# A helical minibinder against a Shewanella zinc-binding protein

The target, a zinc-binding protein from Shewanella: MNQIINNGDLPLVYSCSGSSNVAQLANSLAIELNALGIAEMSCISGVGGNVRPLVKLAKSGRPIIAIDGCPLSCSASCLNQHNIKATHHFELTNTMNLQKRQYNQCSQTDLQSALAMIISKISD

The starting binder, 65 residues long: DRRIRMRLERRAEELEAELRRLRRSGASAREFRRVMRRLVYALQALVEVREREERRARHGRHHHQ

The two are predicted to dock like this:
Amino acid sequence: MNQIINNGDLPLVYSCSGSSNVAQLANSLAIELNALGIAEMSCISGVGGNVRPLVKLAKSGRPIIAIDGCPLSCSASCLNQHNIKATHHFELTNTMNLQKRQYNQCSQTDLQSALAMIISKISD
Amino acid sequence: DRRIRMRLERRAEELEAELRRLRRSGASAREFRRVMRRLVYALQALVEVREREERRARHGRHHHQ
């Protein structure tokens, strides 16, 4: 919490993308953290695609929250390509004990449960 | 249970709005953190109630068949 909230720029949050329920949940969580003013969402595609201003932002030294829907961990992998390790990494199938399902969405209950868990962990 | 869920939904919404207001006003990290913890508790309670309602809805359908 103290590293994340009180001394300047907000932490950055990145989410994976994809059609599975857990990938969609990861994106929704990043959007919500940004809307709540807890983090600033940035573009993982820009990091993976080596878009200079977005890579520069990812290398800024700000704390980083990476949210991945499954063990492939695409957000973390994009960051690692640039030698960046996320301050907090959440992989939802393991962390939330969620089953990956294609062409489904997670429930509102899953979203709220994951949001509470993430906020709690980054507030330590 | 429905009354409790609706009250918790309202509480969570109010806490979310408070976080946005605090961020806009430049409130202290201590105050922001306090509201974040209250939001966590409200969300956890809301999840428990929603899960209970979902279990009851599934059970009720099976009894009517």

The site is a largely hydrophobic surface formed by the target's helical Leu36, Leu115, Ala116 and Ile119, together with Ile5 and Ile38 from its loops. Target Asn7 and Gly37 lie at one edge, and the polar Thr109, Gln112 and Ser113 at another. The binder lays its second helix along this surface, while its first helix meets target Leu36 and Gly37.

Each design edits the parent, meaning the best design so far. All structures and binding effects here are computed, not measured, and may be mistaken.

## The central patch and its neighbouring loops

L43V shortens a leucine in the binder's second helix that rests against target Gln112, Leu115 and Ala116. Predicted binding is much weaker. The binder has no reliable placement, so there are no new contacts to read, but valine probably lacks the reach and also suits a helix less well.

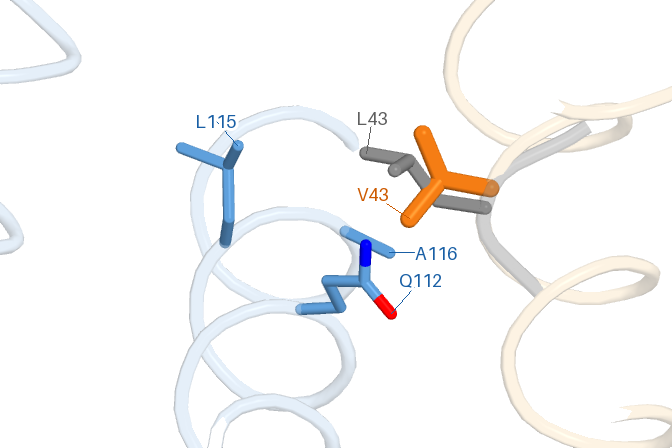
L43V, with the old side chain in gray, the new one in orange and target Gln112, Leu115 and Ala116 in blue. In every panel, a dashed line is a polar contact in that particular model; only those that persist from model to model count as bonds in the text.

R23T/R37H replaces two binder arginines: Arg23, in the first helix, hydrogen-bonds to the backbone of target Gly37, while Arg37, in the second, has no consistent partner. The pair makes predicted binding far weaker, and the complex is poorly defined. Threonine may be too short to reach that backbone, though the two edits cannot be separated.

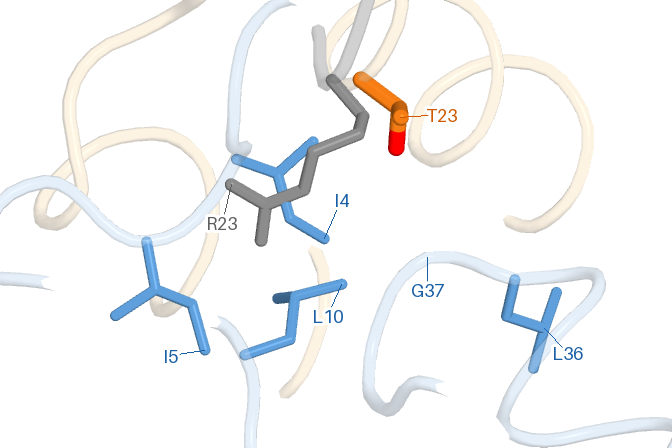
R23T beside target Ile5, Leu36 and Gly37.

L39Q puts an amide in place of a second-helix leucine that only grazes target Leu36 and Ile119. Predicted binding comes out much weaker. The glutamine still brushes target Leu36, and binder Met36 gains contact with target Ser123. These small shifts do not explain the loss; perhaps the leucine helps hold the binder's helices together.

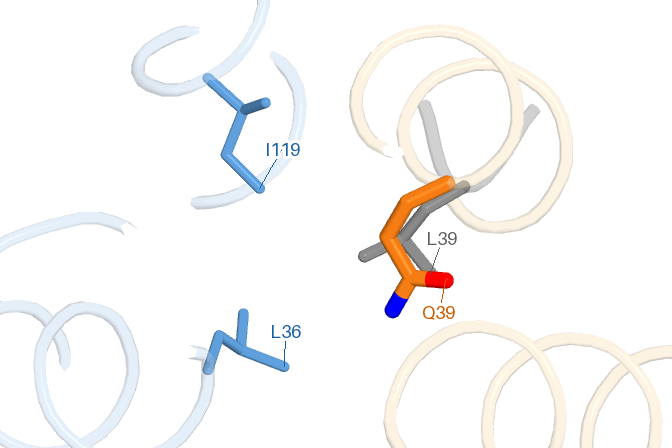
L39Q with target Leu36 and Ile119.

F32Y/E51V edits both ends of the second helix's contact face, where Phe32 lies against target Ile5 and Ile38, and Glu51 against target Thr109. The result is far weaker predicted binding. Tyrosine keeps target Ile5 and hydrogen-bonds to the Gly37 backbone but loses Ile38, while valine scarcely reaches Thr109. Either loss of packing could contribute.

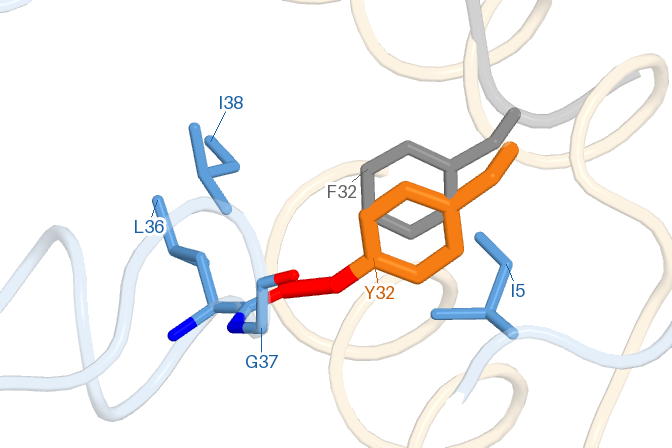
F32Y among target Ile5, Gly37 and Ile38.

L43Q offers a polar side chain where the binder's leucine meets target Gln112, Leu115 and Ala116. Binding is predicted to be much weaker, and no dependable arrangement emerges. Glutamine has the length that valine lacked, so the position seems to need hydrophobic character as well as reach.

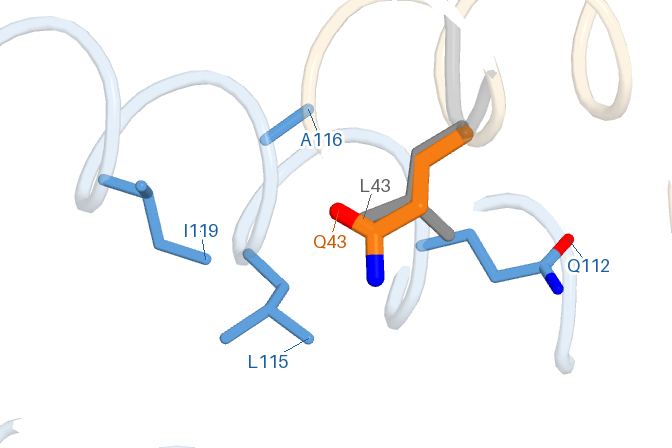
L43Q facing target Gln112, Leu115, Ala116 and Ile119.

V40Y/L43W installs two aromatics, one for binder Val40, which sits on target Ile119 and Ser120, and one for Leu43, on target Gln112, Leu115 and Ala116. Predicted binding is weaker. Tryptophan keeps the leucine's partners and adds target Leu36 and Ile119, tyrosine trades Ile119 for Ala116, and binder Gln44 also settles against Ala116. Broader contact need not mean a better fit, and the combined bulk may keep the helix from seating well.

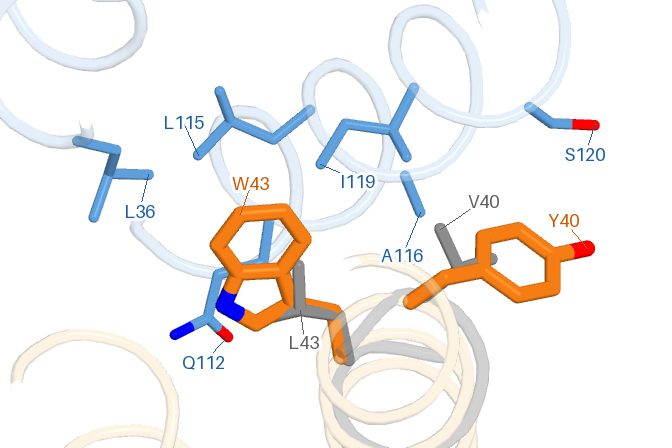
V40Y/L43W against target Leu36, Gln112, Leu115, Ala116, Ile119 and Ser120.

M36I changes the second-helix methionine that reaches target Ile38 and Ile119. This leaves predicted binding far weaker, with the binder's position uncertain. Isoleucine is also hydrophobic, so the likely problem is shape: it is shorter and branches next to the backbone.

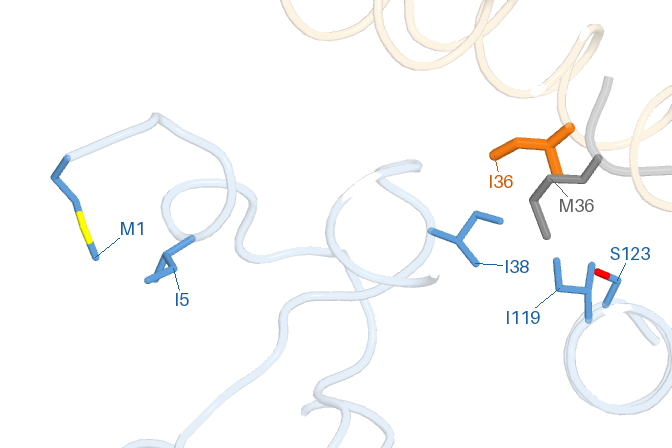
M36I near target Ile5, Ile38 and Ile119.

F32W enlarges the binder ring that covers target Ile5 and Ile38. Weaker predicted binding follows. Tryptophan holds both contacts and adds target Gly37, but binder Arg23 loses its hydrogen bond to that glycine's backbone. As tyrosine also extends toward the glycine, there may be little room for a ring larger than phenylalanine.

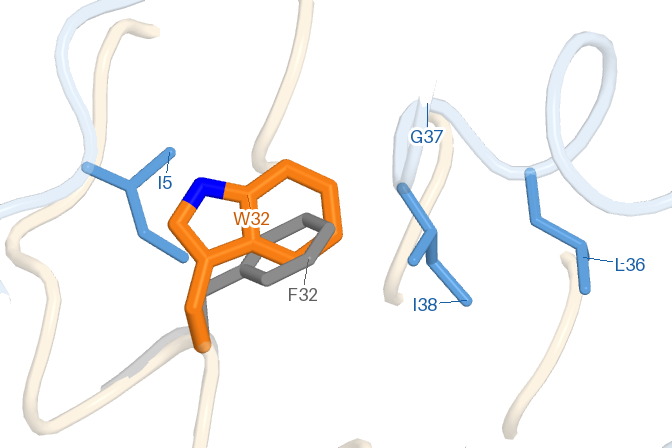
F32W with target Ile5, Gly37 and Ile38.

M36H brings an imidazole to the methionine's place against target Ile38 and Ile119. The prediction is for much weaker binding, without a trustworthy model of the complex. A rigid, polar ring presumably cannot follow this hydrophobic surface as a flexible chain does.

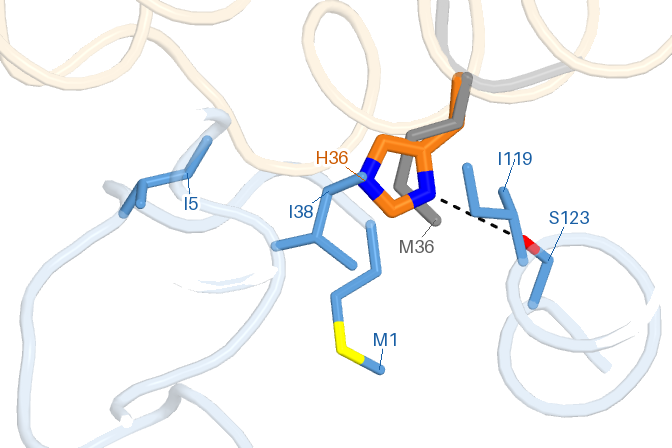
M36H alongside target Ile5, Ile38 and Ile119.

## Around the target's Leu36 and Gly37

R23K keeps the positive charge of the binder arginine that hydrogen-bonds to the target's Gly37 backbone. Predicted binding becomes weaker. Lysine only skims target Asn7 and Gly37, and the hydrogen bond is gone, suggesting that arginine's reach and guanidinium group matter beyond its charge.

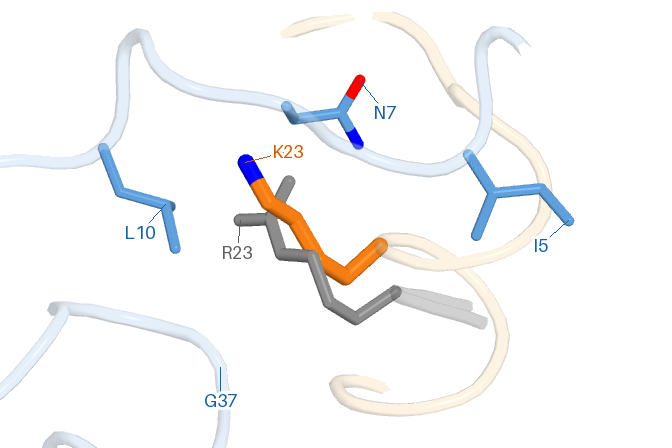
R23K near target Asn7 and Gly37.

L39K/E54Y places a charge at binder Leu39, in light contact with target Leu36 and Ile119, and a ring at Glu54, which has no steady partner farther along the helix. Together they give much weaker predicted binding, and the binder cannot be placed reliably. Lysine may disturb the same hydrophobic setting as glutamine did, but a cost from tyrosine cannot be excluded.

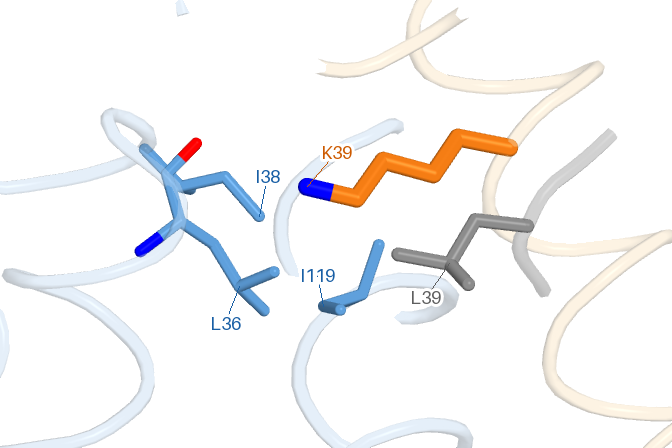
L39K beside target Leu36, Ile38 and Ile119.

E16D shortens a first-helix glutamate that leans on target Leu36, close to the like-charged target Glu32. Here predicted binding is weaker. Aspartate retains both the packing and the unfavourable charge pairing, so the contacts offer no clear explanation.

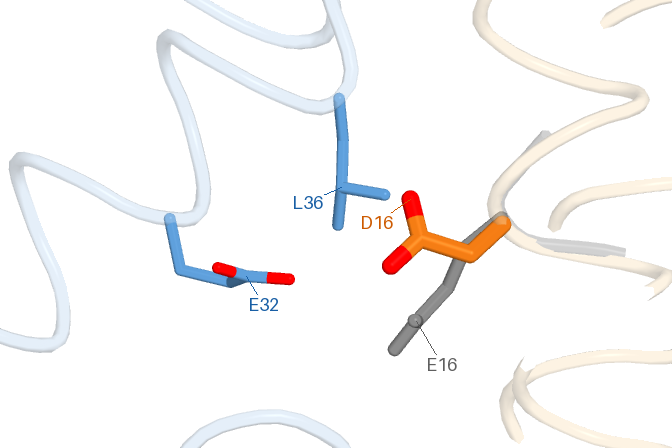
E16D with target Glu32 and Leu36.

M36V/V47A trims two second-helix residues: Met36, against target Ile38 and Ile119, and Val47, against target Thr109, Gln112 and Ser113. Predicted binding is far weaker, with no well-defined docking. Valine at position 36 plausibly shares isoleucine's shape problem, and alanine may give up packing of its own.

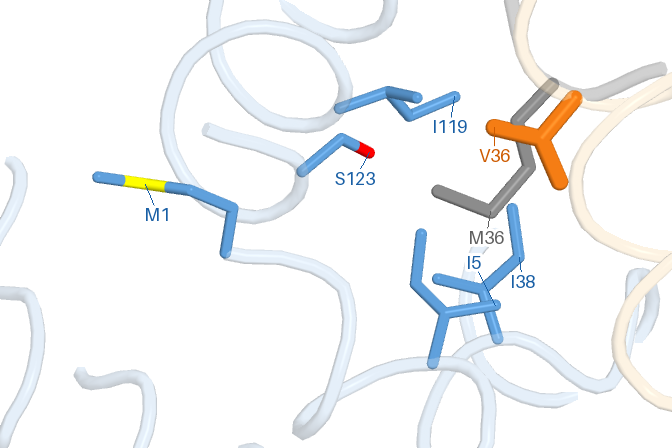
M36V among target Ile5, Ile38 and Ile119.

## The target's N-terminal loop and the adjoining patch

R33E/E51K reverses two charges on the second helix, at Arg33, which has no persistent target contact, and Glu51, which rests on target Thr109. Predicted binding is essentially unchanged, and the starting design remains the parent. The new glutamate finds no steady partner and the lysine just brushes Thr109. Neither charge appears critical in this parent, unless their effects cancel.

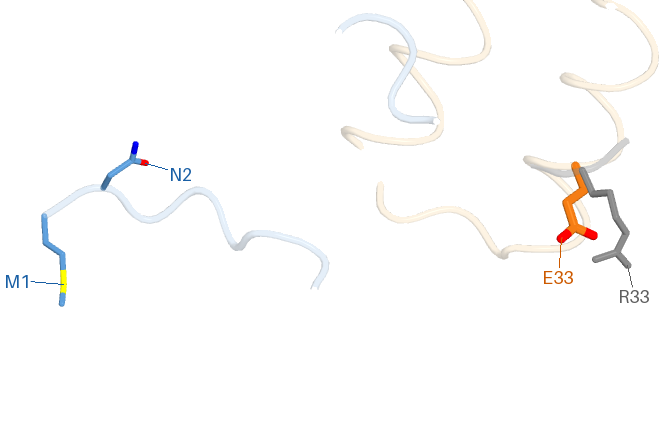
R33E with target Met1 and Asn2.

S28P changes a serine in the loop between the binder's helices, where it makes no lasting contact with the target. Predicted binding is stronger, and this design becomes the parent. Proline itself only grazes target Asn7, but binder Arg33 gains a hydrogen bond to the backbone of target Ile5, while binder Leu19 loses its packing on target Leu36. Proline restricts the backbone, so it may set the turn in a shape that presents the second helix better.

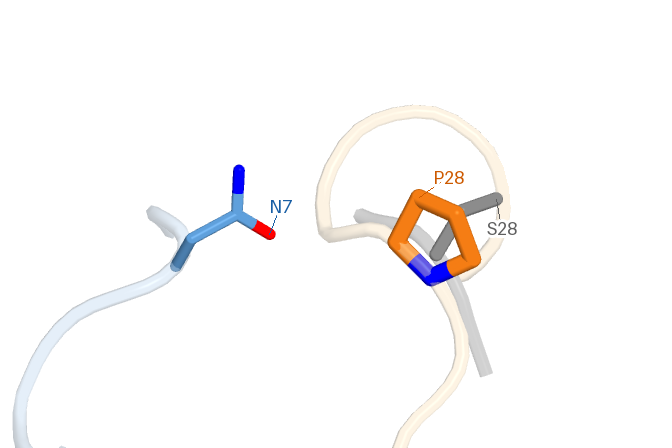
S28P beside target Asn7.

L39E/E51H is made with Pro28 in place. In this parent, binder Leu39 lightly touches target Leu36 and Ile119, and Glu51 only just meets target Thr109. Predicted binding turns out weaker. Glutamate skims target Leu115 and Ile119, while histidine packs against Thr109. Every design with a polar residue at position 39 has lost ground, which fits a hydrophobic preference, although the glutamate's effect is not isolated here.

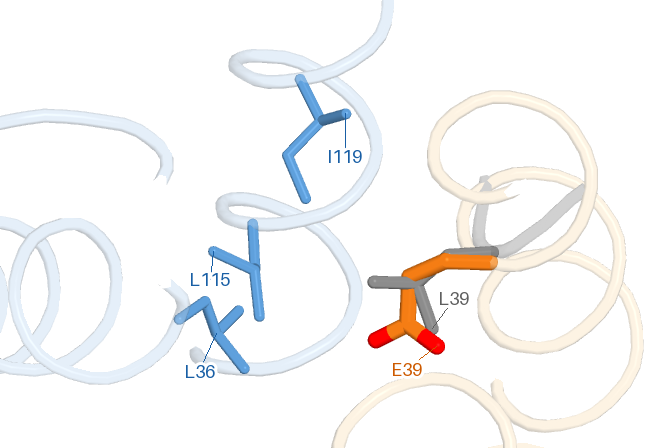
L39E near target Leu36, Leu115 and Ile119.

M36F/R37L edits neighbours on the binder: Met36 now nestles among target Ile5, Ile38, Ile119, Ile122 and Ser123, and Arg37 brushes Ser123. Much weaker binding is predicted, and the binding geometry is unresolved. The leucine may contribute, but the earlier edits at position 36 suggest that a rigid ring substitutes poorly for methionine's pliable chain.

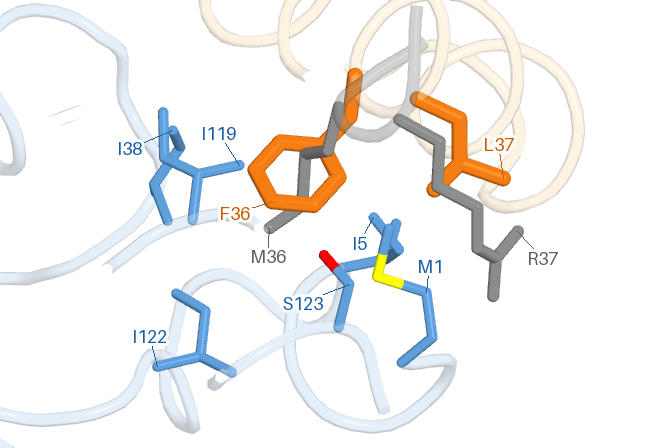
M36F/R37L with target Ile5, Ile38, Ile119, Ile122 and Ser123.

## The polar edge at target Thr109 and Gln112

Q44A/R50K alters two second-helix residues. Gln44 makes glancing contact with target Ala116, while Arg50 lies on target Thr109 and hydrogen-bonds to Gln112. The pair gives stronger predicted binding, and both edits are kept. Lysine preserves the arginine's contacts and adds a hydrogen bond to target Thr109, and alanine still grazes Ala116. Meanwhile, binder Leu46 loses its packing on target Gln112, and binder Glu54 loses a hydrogen bond that it made to Thr109 in the parent. Lysine may fit this polar edge better, and alanine may stabilise the helix, but neither can be credited alone.

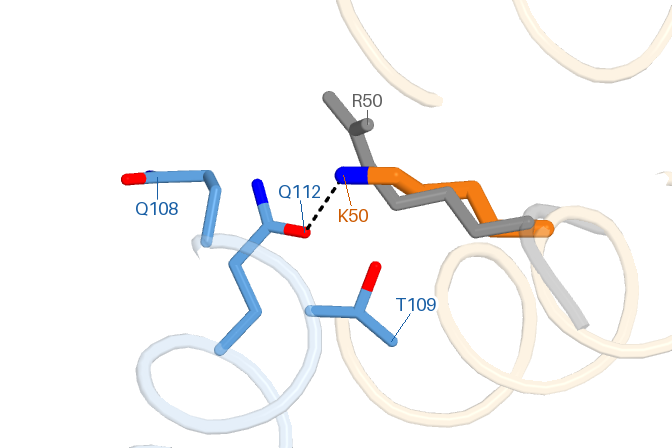
R50K facing target Gln108, Thr109 and Gln112.

## The interface as a whole

The best design is S28P/Q44A/R50K, with a confidently modelled interface and much stronger predicted binding than the starting design.

Its sequence: DRRIRMRLERRAEELEAELRRLRRSGAPAREFRRVMRRLVYALAALVEVKEREERRARHGRHHHQ

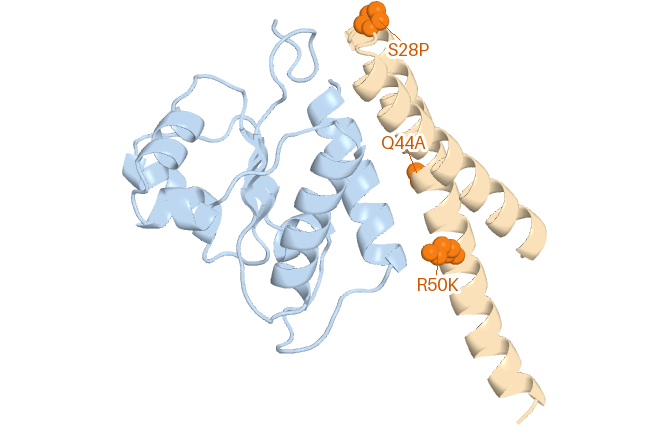
The final complex, with the target in pale blue, the binder in pale orange and the side chains changed by S28P/Q44A/R50K as orange spheres.

The predictions favor a closely fitted hydrophobic stripe along the binder's second helix. That means phenylalanine at position 32 against target Ile5 and Ile38, flexible methionine at 36 among the target's isoleucines, and leucine at 43 over target Gln112, Leu115 and Ala116. Valines at 40 and 47 complete the stripe, though neither is edited alone, and leucine is preferred at 39 despite its slight contact.

Around that stripe, they favor hydrogen-bond donors on the binder: Arg23 to the backbone of target Gly37, and Lys50, introduced together with Ala44, to target Thr109 and Gln112. Glutamate is preferred to aspartate at binder position 16, and proline to serine at 28. In the best design, binder Ala29 meets target Asn6 and Asn7, and binder Arg33 hydrogen-bonds to target Gln3 and the Ile5 backbone.

On the binder, the predictions argue against branched or ring-shaped replacements at 36, polar residues at 39 or 43, shorter side chains at 23 or 43, and extra aromatic bulk along the stripe.